# Designing a minibinder for a THUMP domain-containing protein

The target is a THUMP domain-containing protein from candidate division MSBL1, possibly a single domain of it.

Target sequence: MIGMAKLIVTSRGLEAAPQTLRVIKDAFPDAEVGRTGFRGVITMDAEGYALKLAEHVYQECFVDIGRAVAIFSEVESTREEVEEAAVRIGEENIERGESFCFRLYKRGSHQFEKDTPELEEKIGGAIWEVLEGKHGEEPEVDLETPSVTIDAEVLGSKTAVGVLRREWEVDVA

Starting binder sequence: NSDDAIYRAMRRIIRRLAKMLRRAKARGDPGSPVLVELLKAIINYLLRIYYAFRAYVEARREEEEAEQ

Modelled complex:
Amino acid sequence: MIGMAKLIVTSRGLEAAPQTLRVIKDAFPDAEVGRTGFRGVITMDAEGYALKLAEHVYQECFVDIGRAVAIFSEVESTREEVEEAAVRIGEENIERGESFCFRLYKRGSHQFEKDTPELEEKIGGAIWEVLEGKHGEEPEVDLETPSVTIDAEVLGSKTAVGVLRREWEVDVA
Amino acid sequence: NSDDAIYRAMRRIIRRLAKMLRRAKARGDPGSPVLVELLKAIINYLLRIYYAFRAYVEARREEEEAEQ
């Protein structure tokens, strides 16, 4: 399973954006780190498995990051394209008994509906239906502390869709 | 510069404490809950100082640039 992993990494607050890029480059010198044109949002490409890389980013850089998302698809910023990707990624990454939610973070010029919570609910419902069919039982949705988040990062006309796992976070609460 | 060195040192300390916290949670020994809570408290305190210091330094730099 050695290939190229892709992440979207967000900073902890916009004032930290330059520090976040520097911290990532220092901790992962072999990674290709790029800007997205959106403040506080960077790309990271490196050899390895995306889920493991994201976990390592949290371990090494949690002080200066908000999210480190293991990206599995980049699609057009449309409801249909994002929903299809989120459902596929959810089916592949949410195991029986794990709670989940879907989150979408809007940036730039796109055609999504204005009501983000409604859009999140509809796409989350599509994931729920596929999981119910696959696992033969009602999946658990948890909007506050899900085990797995299917995360859509809208970057203008393109959206990156991936996975966050709660177990990666440094829980200091 | 010296501000960068402070940031790096604080991040290093916080990262080491976070690794200790992870290990303490994984062990599950009878004394681990106390150690876990202590480490959480220390990490949270250090994080507040880190973010406050960073905000102060950035504000000072912006003032200096605006006066140029």

All structures and binding effects described here are predicted by computation, and none has been measured.

1. What happens when the starting binder receives R11Y in helix 1 and R54M in helix 2? Predicted affinity is essentially unchanged, so the starting design remains the reference, the best design so far. Both arginines give up salt bridges to the target's D64. Y11 keeps the contact with target V23, adds C61 and V63, and hydrogen-bonds to the backbone of E60 and C61, while M54 lies against target E15, A16 and Q19. The gains may offset the losses.

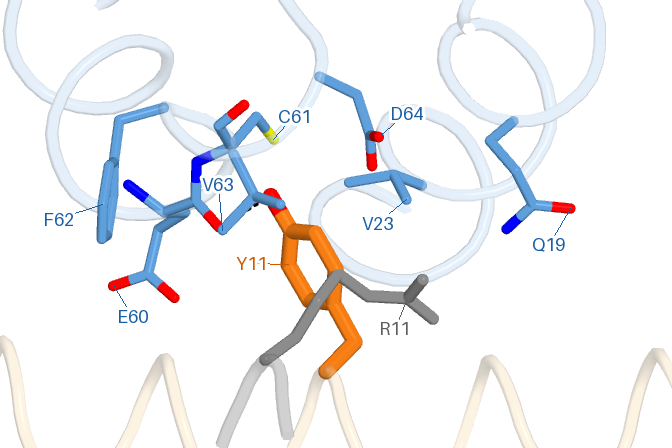
R11Y is shown near target V23, E60, C61, V63 and D64, with the old side chain gray, the new one orange and target residues blue. Here and below, any dashes link polar atoms that lie close in one sampled model; the text follows the consensus of the predictions, so the two can differ.

2. How does Y51I, in binder helix 2, compare? It is predicted to be neutral and is not kept. The tyrosine hydrogen-bonds to the target's R12 and to the backbone of V63, whereas isoleucine retains only a packing contact with R12. Those hydrogen bonds appear dispensable here, at least when a hydrophobic side chain takes over.

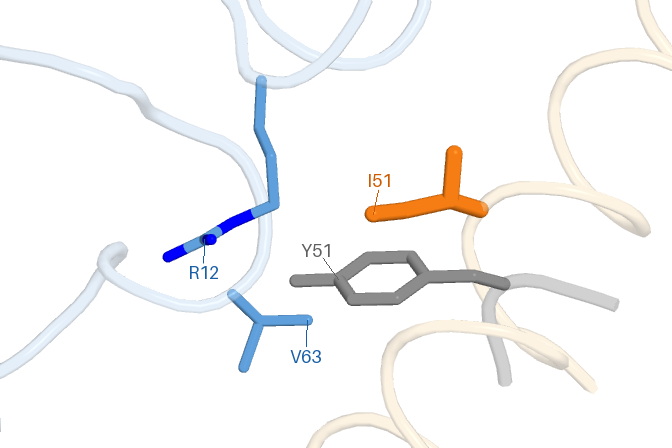
Y51I is shown with target R12 and V63.

3. What comes of pairing I14M in helix 1 with R54L in helix 2? The variant ranks far higher and becomes the reference. M14 touches target V63, where isoleucine touched both F62 and V63. L54 trades the salt bridge with D64 for packing against target E15 and Q19. Elsewhere, binder A18, I43 and Y51 gain contacts with target V170, F62 and E15, respectively, though Y51 loses its hydrogen bond to R12. A snugger overall fit may explain the gain, but neither substitution can be credited alone.

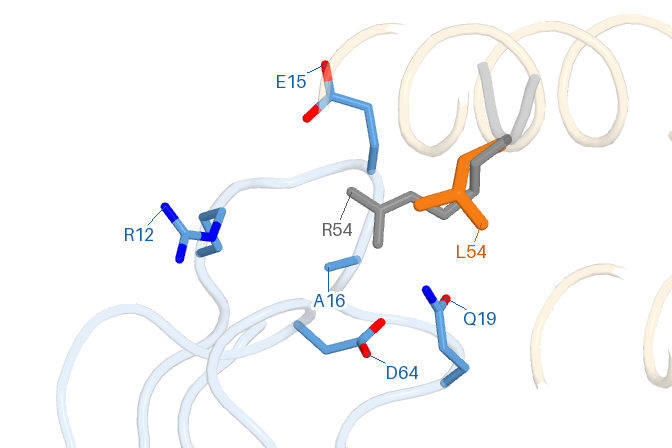
R54L is shown with target E15, A16, Q19 and D64.

4. What does Y50I do in binder helix 2? Predicted affinity falls sharply. The tyrosine rests against target V63 and D64 and hydrogen-bonds to D64, but isoleucine reaches only V63. Binder Y51 and L54 also lose packing around target E15. New hydrogen bonds from binder Y7 to D64 and Y51 to R12 do not compensate, which suggests that the ring and hydroxyl at position 50 help seat this helix.

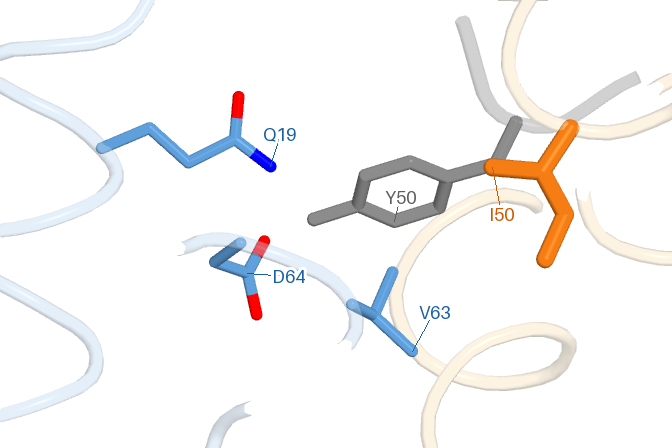
Y50I is shown with target Q19, V63 and D64.

5. How do L21W and K25E fare together in helix 1? They come out far behind in the prediction. Tryptophan leans on target V170, which leucine only grazed, but binder A18 loses its own contact there. K25 forms a salt bridge with target D171, whereas glutamate finds no lasting partner. An acid near that aspartate is a plausible cause, although the bulky tryptophan may share the blame.

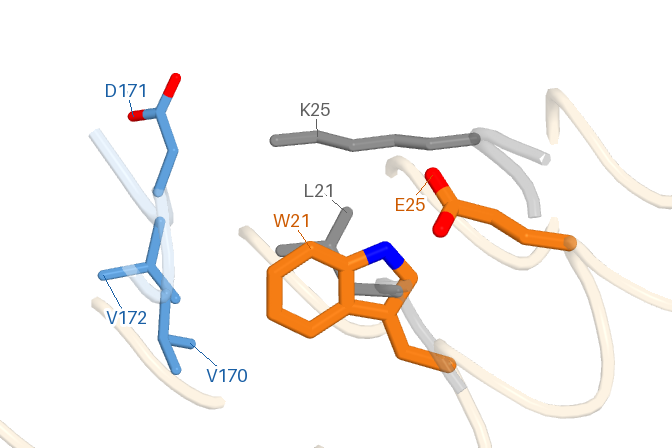
L21W and K25E are shown with target V170, D171 and V172.

6. What is the effect of Y51E on the binder? It is predicted to be strongly deleterious. In the reference, Y51 lies against target R12, E15 and A16 and hydrogen-bonds to the backbone of V63. With glutamate, the binder cannot be placed reliably. Since isoleucine was tolerated in the starting design, the likely problem is losing hydrophobic surface while bringing negative charge near target E15 and D64.

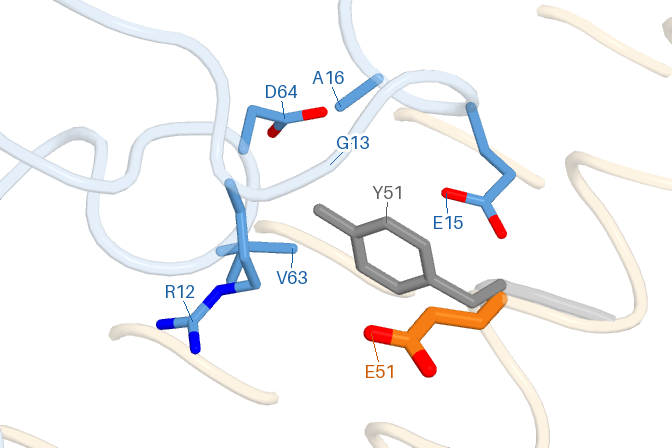
Y51E, laid onto the earlier design's pose, is shown with target R12, E15, A16, V63 and D64.

7. Where does L54F, in helix 2, leave the binder? It ranks level with the reference, so leucine stays. Phenylalanine keeps the contacts with target E15 and Q19 and adds A16, but neighboring binder Y51 loses E15 and A16. The larger ring seems to take over surface that was already covered.

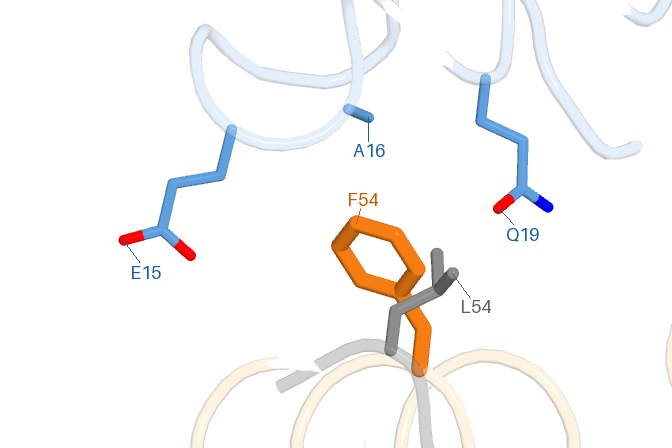
L54F is shown with target E15, A16 and Q19.

8. And I43V, also in binder helix 2? Predicted affinity falls. Both side chains touch target F62 and V172, so the contact partners alone do not explain the drop. Valine is one carbon smaller and may fill the space between these hydrophobic residues less completely.

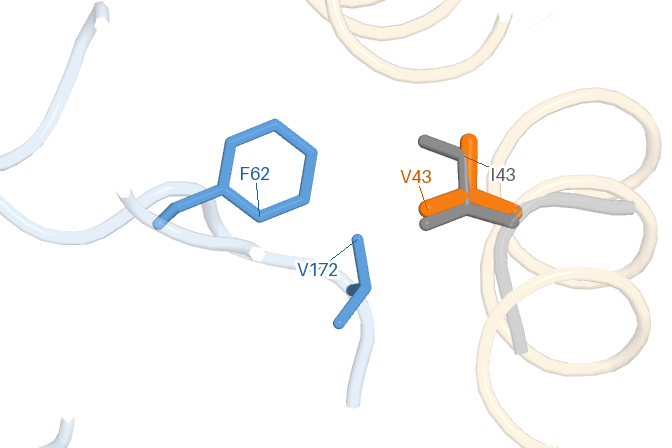
I43V is shown with target F62 and V172.

9. What follows from combining R11N in helix 1 with L54S in helix 2? The variant ranks far lower, and its binding geometry is uncertain. In the reference, R11 lies along target V23 and V63, and L54 meets E15 and Q19. Short polar side chains probably cannot cover the same surface, though the two effects cannot be separated.

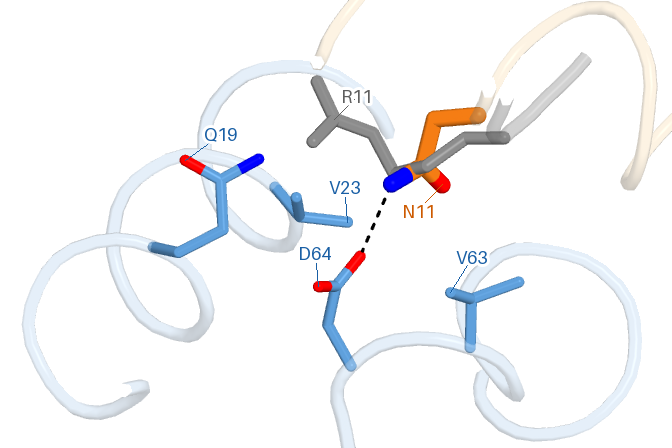
R11N is shown with target Q19, V23, V63 and D64.

10. How does the binder respond to P33R in helix 2? The prediction hardly moves, and the substitution is not carried forward. Neither proline nor arginine makes a persistent contact with the target, so the added charge apparently has nothing to act on.

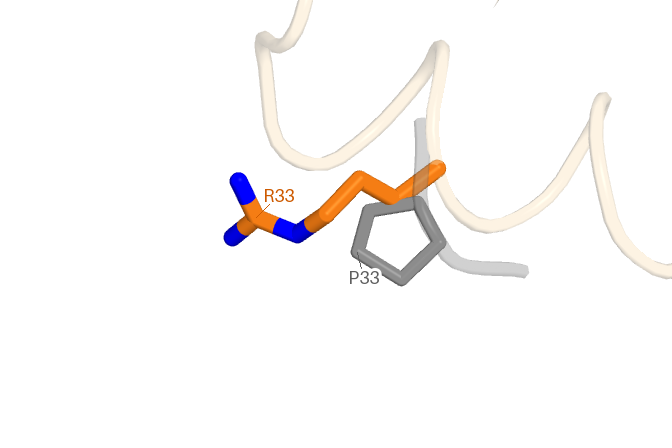
P33R is shown, with no target residue close enough to be drawn.

11. What about I43K in binder helix 2? Predicted affinity drops steeply, and no dependable binding arrangement emerges. Isoleucine sits against target F62 and V172, where lysine would have to bury a charge among nonpolar groups. Together with the valine result, this suggests that the site needs both hydrophobicity and sufficient size.

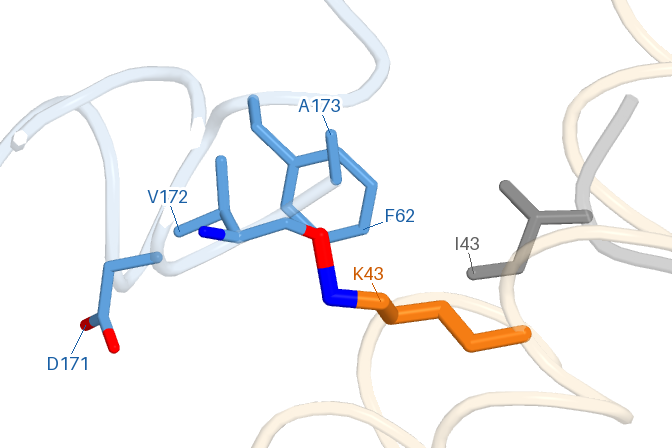
I43K is shown with target F62, D171, V172 and A173.

12. How does Y50M in helix 2 rank? It comes out far behind in the prediction, with the binder's position left unresolved. Methionine is long and hydrophobic, but it lacks the flat ring that covers target V63 and D64 and the hydroxyl that bonds to D64. As with isoleucine, hydrophobicity alone seems insufficient.

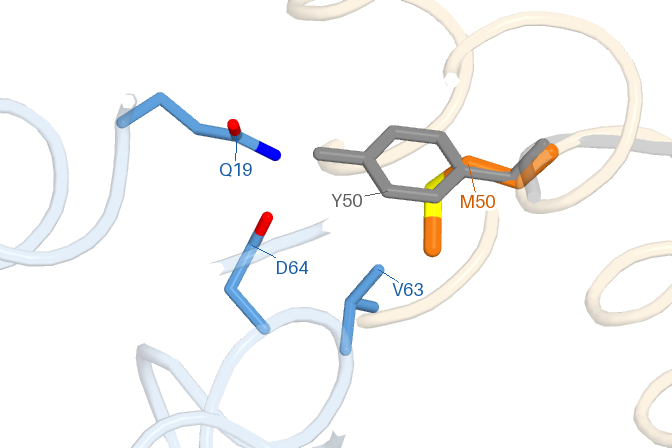
Y50M, laid onto the earlier design's pose, is shown with target Q19, V63 and D64.

13. What results from M14F in helix 1 together with Y50R in helix 2? The pair is predicted to be strongly deleterious, and the modelled complex is unreliable. The substitutions alter M14's contact with target V63 and Y50's contacts with V63 and D64. Arginine could in principle pair with D64, but the result matches the other losses of Y50. The phenylalanine may also contribute.

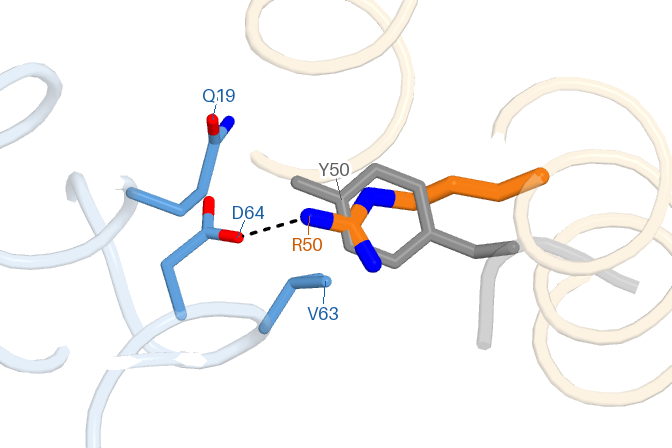
Y50R is shown with target Q19, V63 and D64.

14. What does Y7L do, early in binder helix 1? Predicted affinity rises substantially, and this variant becomes the reference, retaining M14 and L54. The tyrosine has no stable target contact, and leucine only brushes target Q19. Elsewhere, binder E58 gains a salt bridge with target R22, although binder R61 also approaches that like charge and Y51 and L54 lose contact with target E15. Leucine's own contacts do not explain the gain, which may reflect a small change in how the helices sit.

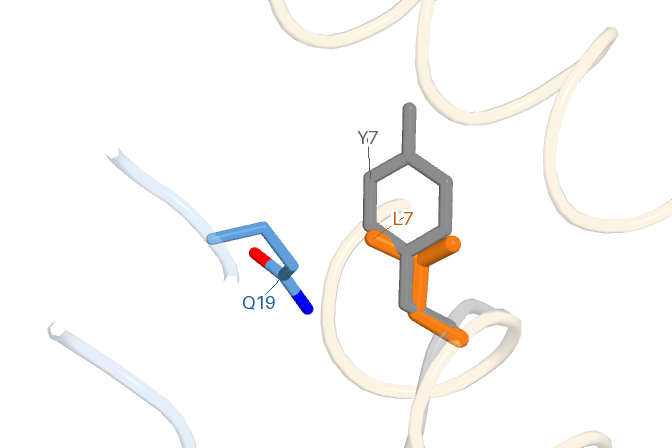
Y7L is shown with target Q19.

15. How does M14F fare alone in the new reference? It ranks lower. In this background methionine touches both target F62 and V63, and so does phenylalanine. Binder R11, however, loses its salt bridge with target D64, while Y51 gains a hydrogen bond to R12. The rigid ring may fit less easily than flexible methionine and disturb its neighbors.

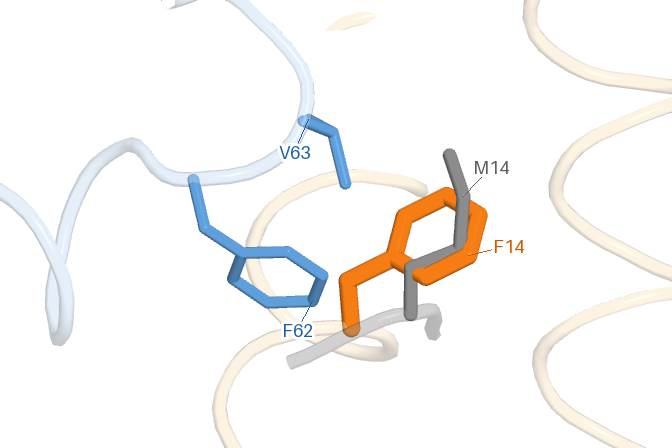
M14F is shown with target F62 and V63.

16. What happens with R15Y and K25N, both in helix 1? Predicted affinity falls. R15 contacts target E60 and F62 and hydrogen-bonds to the E60 backbone. Tyrosine instead meets target Y58, Q59, F62 and V170 and bonds to the W168 backbone. N25 loses the lysine's salt bridge and hydrogen bond to target D171. The binder shifts, bringing its D4 and R8 near target D26, while A18 loses target F62, and K40 and N44 lose interactions with V172. The new contacts apparently fail to repay these losses, though neither substitution is tested alone.

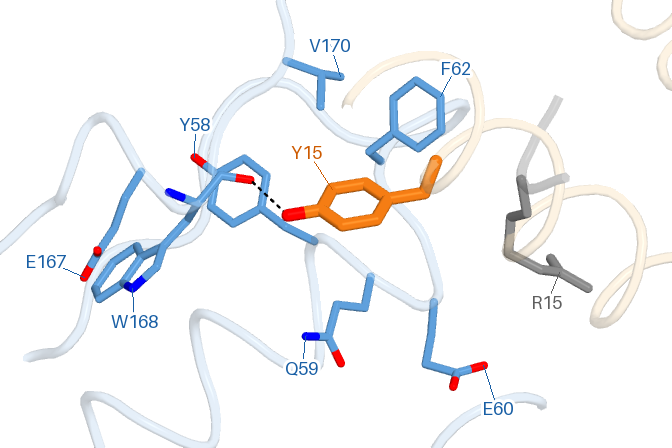
R15Y is shown with target Y58, Q59, E60, F62, W168 and V170.

The best design overall is variant 14, which carries Y7L, I14M and R54L. It ranks far higher than the starting design, and its interface is predicted with confidence.

Final binder sequence: NSDDAILRAMRRIMRRLAKMLRRAKARGDPGSPVLVELLKAIINYLLRIYYAFLAYVEARREEEEAEQ

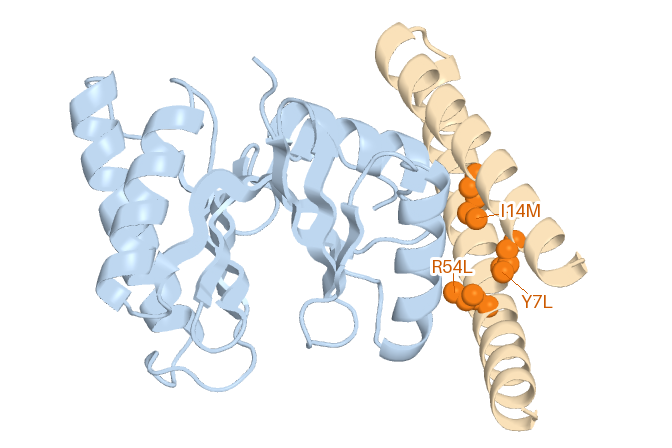
The whole final complex is shown with the target pale blue, the binder pale orange and the side chains that differ from the start as orange spheres.

The predictions favor a binder that covers the target's hydrophobic F62, V63, V170 and V172 with well-fitted nonpolar side chains, here M14, A18, I43 and L47. Position 43 prefers isoleucine to smaller or charged residues, and position 14 prefers methionine to phenylalanine. Binder Y50, which lies against target V63 and D64 and hydrogen-bonds to Q19 and D64, tolerates none of the replacements tried. Near target A16, binder position 51 accepts tyrosine or isoleucine, and position 54 leucine or phenylalanine. Leucine is favored over tyrosine at position 7, despite little direct contact.

Around this core, the favored design pairs binder R11 with target D64, K25 with D171 and E58 with R22, while binder R15, K40 and N44 hydrogen-bond to the target backbone. The predictions argue against replacing Y50, or introducing lysine at 43 or glutamate at 51. Less certainly, because these substitutions come only in pairs, they also discourage removing K25 or placing short polar residues at 11 and 54.